A single exposed tryptophan marks one edge of the binding site on this cold-shock protein from Alphaproteobacteria. Beside it, more aromatic rings lie across a sheet of strands, bordered by lysines and an arginine. The binder is a nanobody of 120 residues.

Target sequence: MQARPLTGTVKWFNHTKGYGFIEPDAGGKDVFVHITAVEKSRLPTLNEGQRVQFEEEIRNGKNAASNLQLV

Starting nanobody: DVQLVESGGGLVQAGGSLGLSCAASGTISSIDVMGWYRQAPGKQREMVATSWDEDSTNYADSAKGRFTISRDNAKNTVYLQMNSLKPEDTAVYYCNYDSFDSTNKLTEYWGQGTQVTVSS

Here is the predicted structure of the unmutated complex.
């Protein structure tokens, strides 16, 4: 069953620490994003204000963004 | 509050290896990133390596291929294995624990630092 991808705006991304948060268009809690997921999505980095399509993934009980695309 | 205790620093000759460890105790957040930063005399503190989980790590260019961060979530402990050390790696190494509250406000916790000295 295909889940509908989410869209949102990068709230902030700290390049030194290698993580940030995405504010979902649908509302709710901001979604954590790590640079590893950005690299796996073949993006060089994320910047505040970028519009993204993404999926939420739960790993070790922690929710994070994956499969990112700029929109 | 979170308290951080580093250990493993010391004096080593160039080409040698050291392992650092840092145990976190206190209030554990729902999202936590642990890592290692260093500060050499007269320089700004710089990131060395960070870890969110075993597959989500970030390394400074100066550390890639020589240093390995690892994490034991059951003990809330992060490790830094440093190989092929160079005199330029001489610095105070600080453990870092980044936590977020329910509004995603970042609080940074820092250890007291451990000295690593690499002699030529």

Nothing here was measured: every structure and every effect on binding is a computer prediction. Residues are numbered sequentially along each chain, not by an antibody scheme. All substitutions are in the binder, mostly in or beside its three binding loops, CDR1 to CDR3. Each variant is built on, and compared with, the best design so far, initially the starting nanobody.

Do Trp52Met, Asp55Glu, Ser56Gly and Asn104Arg together raise, lower or preserve binding? They are predicted to lower it. In CDR2, Met52 still touches the target's Phe32 and His34 but no longer reaches Ala64, and Gly56 gives up the packing on His34. Glu55 gains a salt bridge to the target's Lys40, while Arg104 in CDR3 brings positive charge near its Lys29. Reduced packing and charge repulsion may outweigh the new bridge.

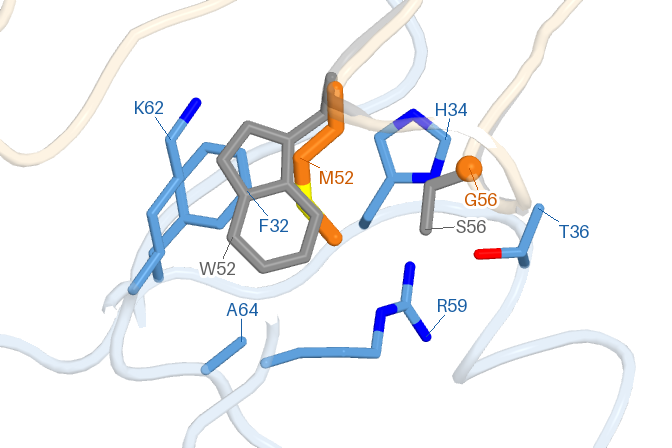
Trp52Met and Ser56Gly near the target's Phe32, His34 and Ala64, with old side chains gray, new ones orange and target residues blue. Dashes in these pictures mark polar contacts in a single prediction; the text goes by what most predictions agree on, which may be fewer bonds.

Is a variant with Thr50Leu, Asp55Glu, Asn96Asp and Asn104Asp expected to keep, gain or lose binding? It is likely to lose a great deal, and it has no reliable pose. Thr50 in CDR2 had hydrogen-bonded to the backbone of the target's Lys17, which a leucine side chain cannot do. That is one possible cause among four simultaneous changes.

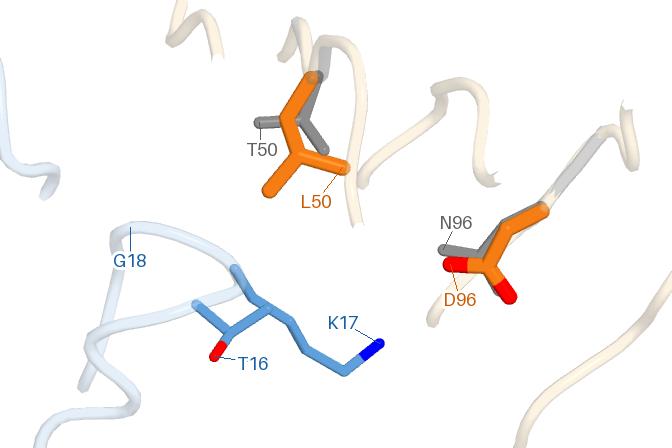
Thr50Leu and Asn96Asp, laid onto the earlier pose, near the target's Thr16, Lys17 and Gly18.

True or false: Trp52Tyr strengthens binding? False; predicted binding is essentially unchanged. Tyrosine keeps the packing on the target's Phe32 and His34, and trades Lys62 and Ala64 for Arg59 and Asn60, adding hydrogen bonds. Elsewhere, the binder's Ile31 and Asn58 each lose a contact. Either aromatic side chain seems to serve, and the starting design stays.

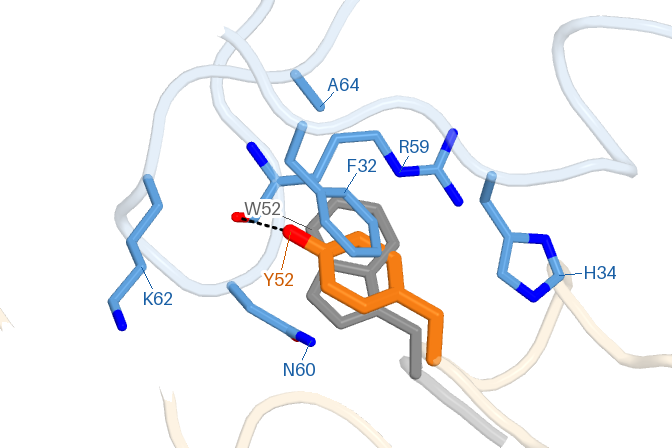
Trp52Tyr among the target's Phe32, His34, Arg59 and Asn60.

How would you describe the impact of Ser56Asn with Glu108Ala? Negative, most likely. Asn56 keeps its place against the target's His34 and adds a hydrogen bond to Thr36. However, alanine at 108 in CDR3 removes a salt bridge to the target's Lys17, plausibly costing more than that bond returns.

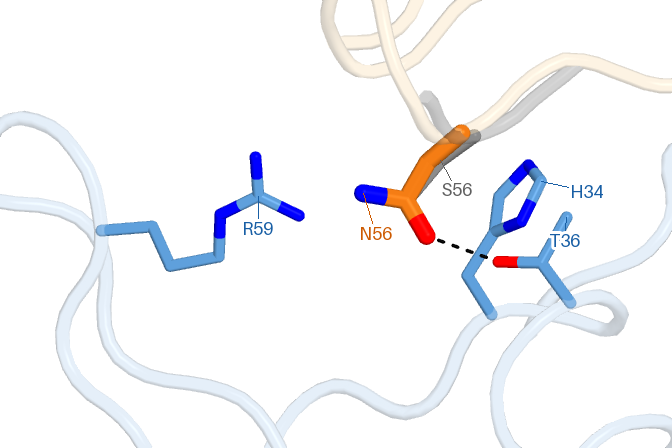
Ser56Asn beside the target's His34 and Thr36.

Do Val33Trp and Ser56His raise, lower or preserve binding? The prediction is that they lower it, leaving the binder's placement uncertain. Val33 in CDR1 had rested on the target's Tyr19 and Phe32, and Ser56 on its His34. Both replacements are much bulkier and may crowd those rings.

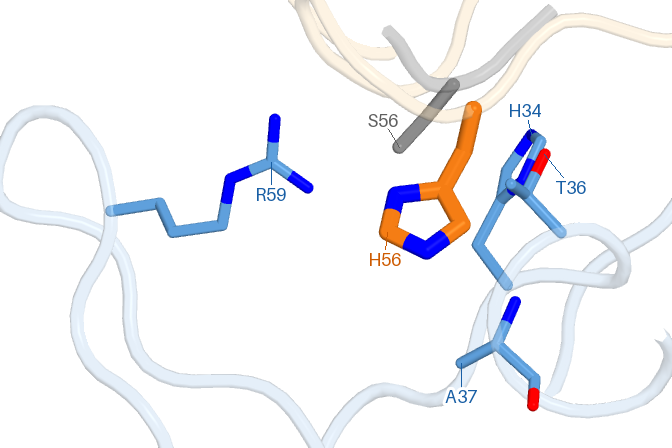
Ser56His, overlaid on the earlier pose, near the target's His34 and Thr36.

Should we expect Ile31Val with Asn58Tyr to keep, gain or lose binding? The pair is likely to lose binding. The shorter Val31 in CDR1 no longer reaches the target's Phe32. In CDR2, Tyr58 packs on the target's His34, abandoning the asparagine's contacts with Ile35 and the backbone of Thr16. The binder shifts, and although Asn96 gains a hydrogen bond to the target's Lys17, Thr50 loses its own.

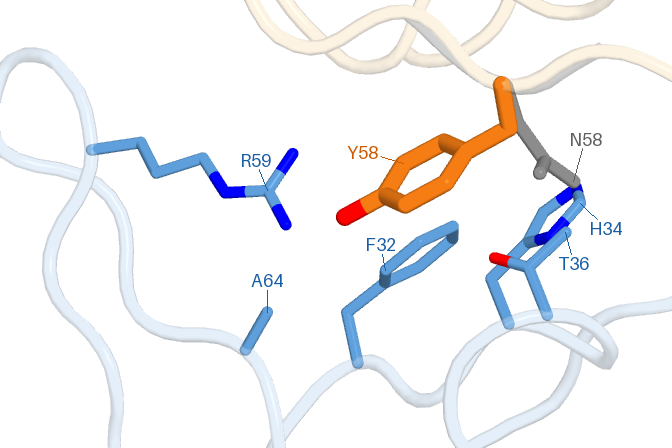
Asn58Tyr near the target's Phe32 and His34, with the old binder laid onto the new pose.

Is it true that Asp55Lys, Asn96Asp, Phe100Glu and Asn104Tyr strengthen binding? No; modelled binding gets weaker, and no dependable pose emerges. Phe100 in CDR3 had nestled against the target's Trp12, Tyr19 and Phe21. A charged glutamate is a poor chemical match for that aromatic patch, though the other substitutions may contribute.

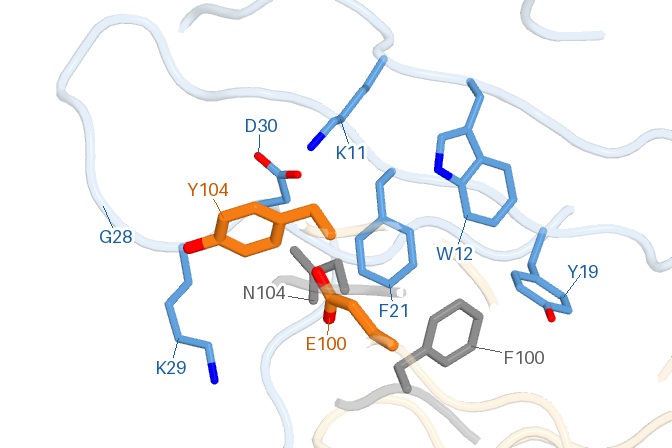
Asn104Tyr and Phe100Glu near the target's Trp12, Tyr19, Phe21 and Asp30.

What impact do Asp53Leu and Asn104Asp have? A negligible one, most likely. Leu53 in CDR2 replaces a salt bridge to the target's Arg59 with packing against it. Asp104 gains a salt bridge to the target's Lys11 and a hydrogen bond to Trp12, but now sits near the like charge of Asp30, its former hydrogen-bond partner. Gains and losses appear to cancel, and the variant is not kept.

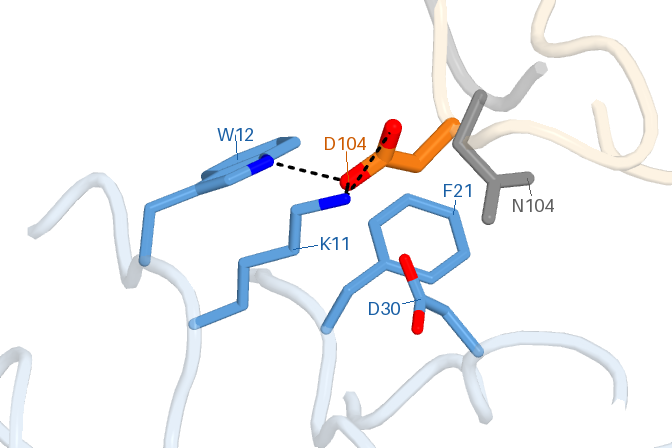
Asn104Asp among the target's Lys11, Trp12, Phe21 and Asp30.

Does combining Asp32Gln, Asp53Tyr, Ser56Pro and Asn104Lys raise, lower or preserve binding? It is expected to lower it, with no clear docking position. The two aspartates had formed salt bridges with the target's Lys62 and Arg59. Removing both while adding a lysine may suit this positively charged rim poorly, and proline could also distort CDR2.

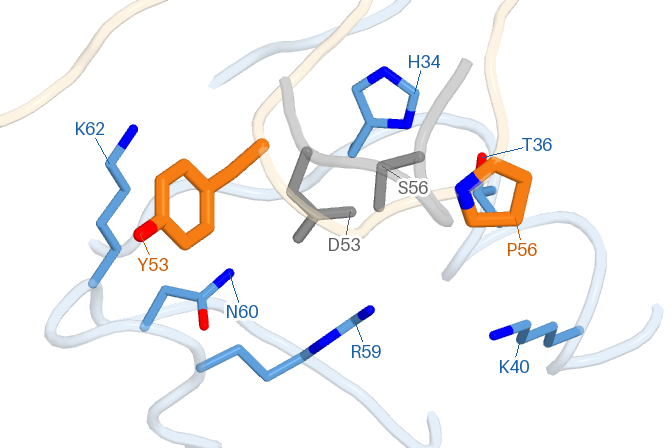
Ser56Pro and Asp53Tyr, placed on the earlier pose, near the target's His34, Arg59 and Lys62.

Will Trp52Leu with Asn96Tyr keep, gain or lose binding? A loss is likely, and the complex cannot be modelled with confidence. Leucine offers the target's Phe32 and His34 less flat surface than tryptophan does. Meanwhile, tyrosine adds bulk at the base of CDR3, where Asn96 only grazed the target's Lys17. Either could be responsible.

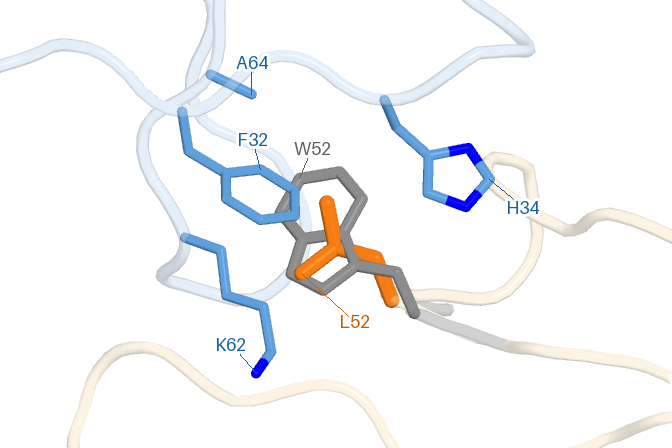
Trp52Leu facing the target's Phe32, His34, Lys62 and Ala64.

True or false: Ile31Val with Thr50Ile strengthens binding? False; computed binding weakens and the pose is unresolved. Valine shortens the side chain that touched the target's Phe32, and isoleucine lacks the hydroxyl that threonine offers the backbone of its Lys17. Both nonpolar replacements at 50 have now appeared in weaker variants, though neither alone.

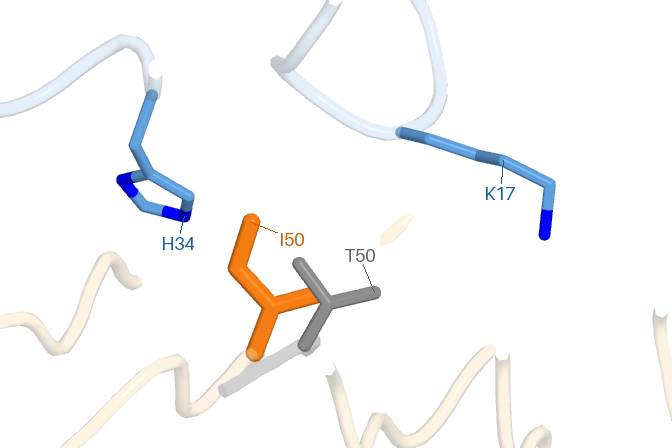
Thr50Ile near the target's Lys17 and His34.

How would you rate the impact of Asp32Lys alone? Probably negative. This CDR1 aspartate had a salt bridge to the target's Lys62, whereas the lysine finds no lasting partner. The binder's Trp52 also loses its packing on Lys62, and Ile31 moves there from the target's Phe32. Facing one positive charge with another plausibly unsettles this edge.

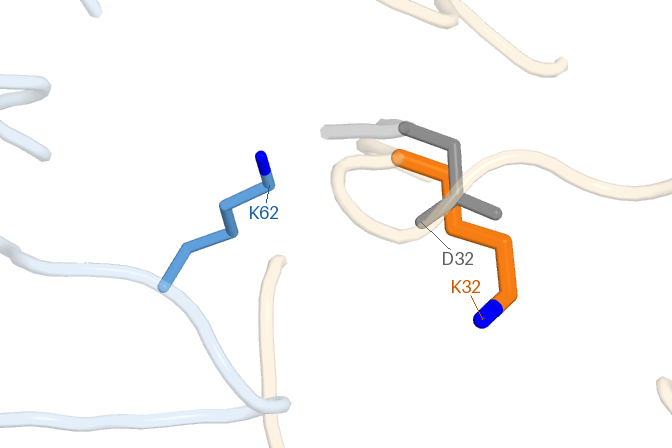
Asp32Lys beside the target's Lys62.

Does Asn96Trp raise, lower or preserve binding? It lowers predicted binding and leaves no trustworthy pose. The asparagine hardly touched the target's Lys17, so lost contacts do not explain the result. There may simply be too little room for a large ring here.

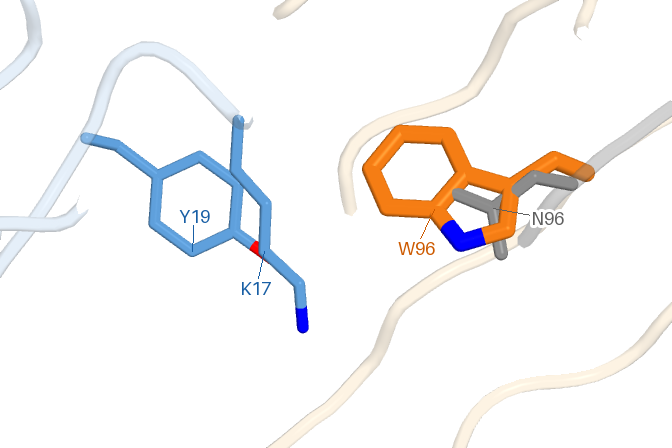
Asn96Trp near the target's Lys17 and Tyr19.

Are Asp53His and Asp98Asn expected to keep, gain or lose binding? They are likely to lose it, and the binder's position becomes doubtful. Asp53 had paired with the target's Arg59, while Asp98 in CDR3 paired with its Lys17 and hydrogen-bonded to Tyr19. Since an earlier variant tolerated losing Asp53, suspicion falls more on the charge at 98.

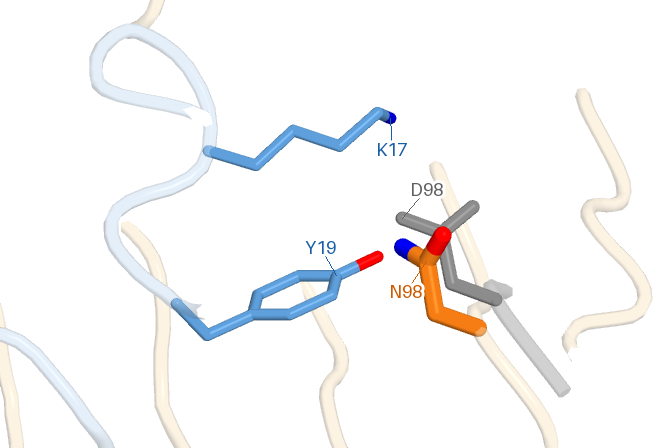
Asp98Asn beside the target's Lys17 and Tyr19.

Is it true that Asn58Lys with Thr103Gly strengthens binding? Yes, predicted binding improves. Lys58 packs along the target's Lys17 and Gly18, replacing the asparagine's contacts with Thr16 and Ile35. In CDR3, where Thr103 had no steady partner, Gly103 makes a backbone hydrogen bond to the target's Trp12, and neighboring Ser102 makes one to its Lys11. Glycine's flexibility may let the loop settle closer, although the binder's Glu108 loses its salt bridge. Both substitutions are carried forward, sharing the credit.

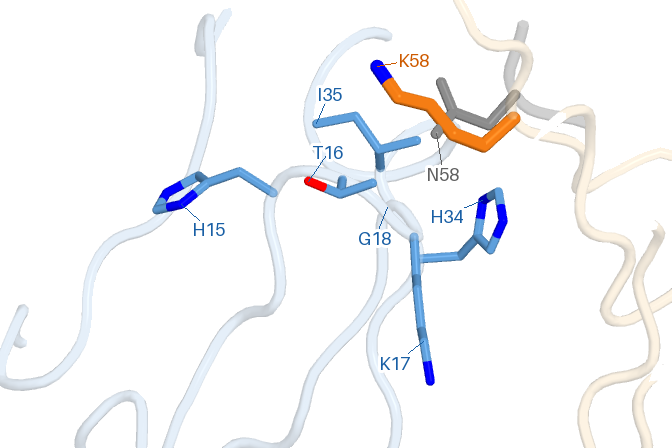
Asn58Lys near the target's Thr16, Lys17, Gly18 and Ile35.

What is the impact of adding Ser30Arg and Phe100Asn? Negative, most likely. Arg30 in CDR1 only brushes the target, much as serine did. Asn100 retains contact with the target's Phe21 but loses Trp12 and Tyr19. A small polar side chain probably leaves too much of this aromatic patch uncovered.

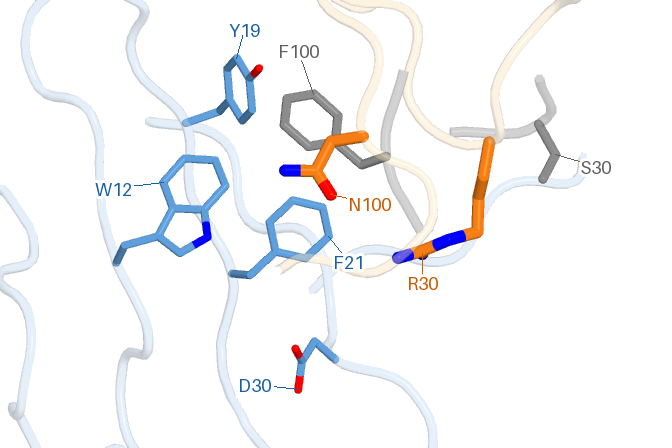
Phe100Asn and Ser30Arg near the target's Trp12, Tyr19, Phe21 and Asp30.

Do Ser30Asn, Trp52Leu, Thr57Val and Asp98Asn raise, lower or preserve binding? They are predicted to lower it sharply. Positions 30 and 57 remain marginal. Leu52 touches the target's Phe32 and His34 but lets go of Lys62 and Ala64. Asn98 hydrogen-bonds to the target's Tyr19 but cannot keep the salt bridge to Lys17. These last two substitutions are the likelier causes, each having appeared in a weaker variant before.

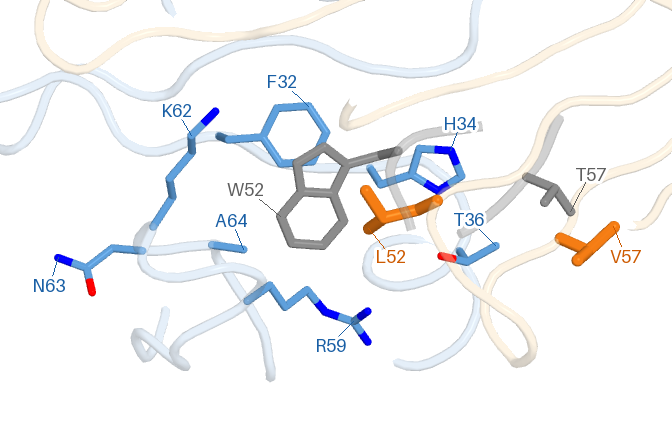
Trp52Leu and Thr57Val near the target's Phe32, His34, Thr36 and Lys62.

Would you expect Ile31Leu, Asp32Asn, Trp52Tyr and Lys105Arg to keep, gain or lose binding? They are likely to gain it. The pose shifts, and Tyr52 now packs on the target's Gly18, Tyr19, His34 and Ile35, hydrogen-bonding to the backbone of Lys17 and Gly18. Leu31 spans the target's Phe21 and Phe32, where isoleucine touched only Phe21, and the binder's Phe100 also reaches Phe32. Asn32 gives up the salt bridge to the target's Lys62, and Thr50 loses its hydrogen bond. In CDR3, Arg105 avoids the lysine's close approach to the target's Lys17.

Fuller coverage of the rings may explain the gain, but no single substitution can claim it, and Trp52Tyr alone made little difference earlier. All four join the best design so far.

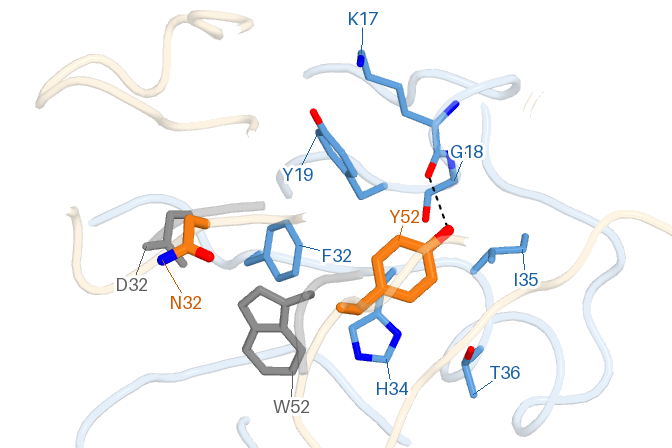
Trp52Tyr and Asp32Asn near the target's Lys17, Gly18, Tyr19, Phe32 and His34.

True or false: Thr50Gln strengthens binding? True, modelled binding improves. Thr50 now only skims the target's Lys17, whereas the longer glutamine hydrogen-bonds to both that residue's backbone and His34, and packs on His34 too. Its amide can donate and accept hydrogen bonds, which probably suits this polar gap. The binder's Tyr52 moves back onto the target's Phe32 and Lys62, and framework Tyr37 regains a hydrogen bond to Lys17. The substitution is kept.

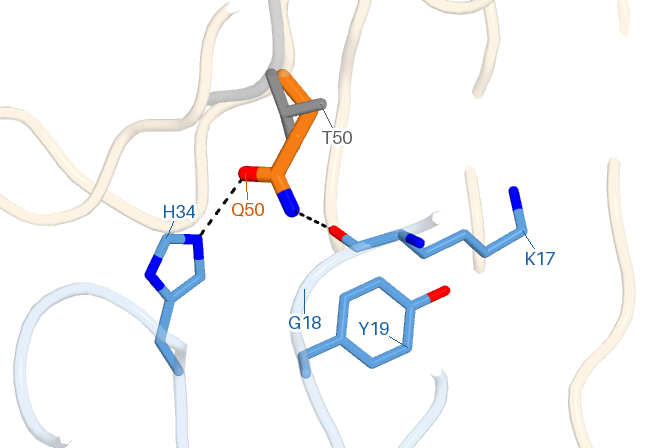
Thr50Gln between the target's Lys17 and His34.

That variant is the best design overall, carrying Ile31Leu, Asp32Asn, Thr50Gln, Trp52Tyr, Asn58Lys, Thr103Gly and Lys105Arg. It is predicted to bind far better than the starting nanobody, with moderate confidence in the modelled interface.

Final nanobody: DVQLVESGGGLVQAGGSLGLSCAASGTISSLNVMGWYRQAPGKQREMVAQSYDEDSTKYADSAKGRFTISRDNAKNTVYLQMNSLKPEDTAVYYCNYDSFDSGNRLTEYWGQGTQVTVSS

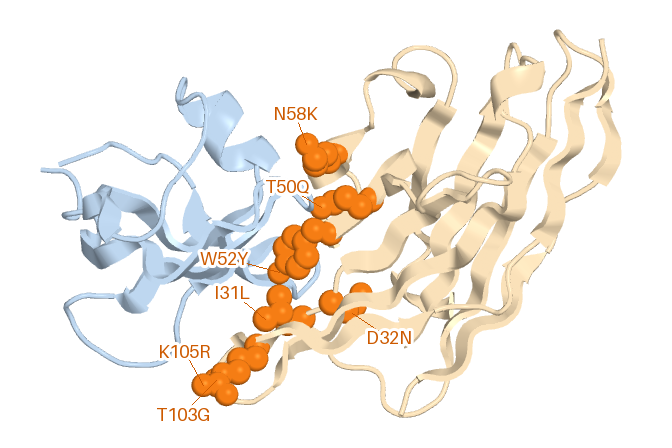
The final complex, with the target pale blue, the binder pale orange and side chains that differ from the start as orange spheres.

The predictions favor a binder that covers the target's aromatic face of Trp12, Tyr19, Phe21 and Phe32. That means a ring at binder position 100, supported by medium-sized hydrophobic residues at 31 and 33, and another ring at 52. Around this core, they favor polar partners for the target's Lys17: aspartate at 98, glutamate at 108, tyrosine at 37, and a glutamine at 50 long enough to reach the target's His34 as well. Lysine at 58 and glycine at 103 are favored as a pair. The salt bridges from binder positions 32 and 53 appear more negotiable.

The predictions disfavor a positive charge at 32 opposite the target's Lys62, and a bulky ring at 96, each tested alone. On the less direct evidence of combined substitutions, they also argue against nonpolar side chains at 50, replacing the rings at 52 or 100 with nonaromatic residues, and removing the negative charge at 98.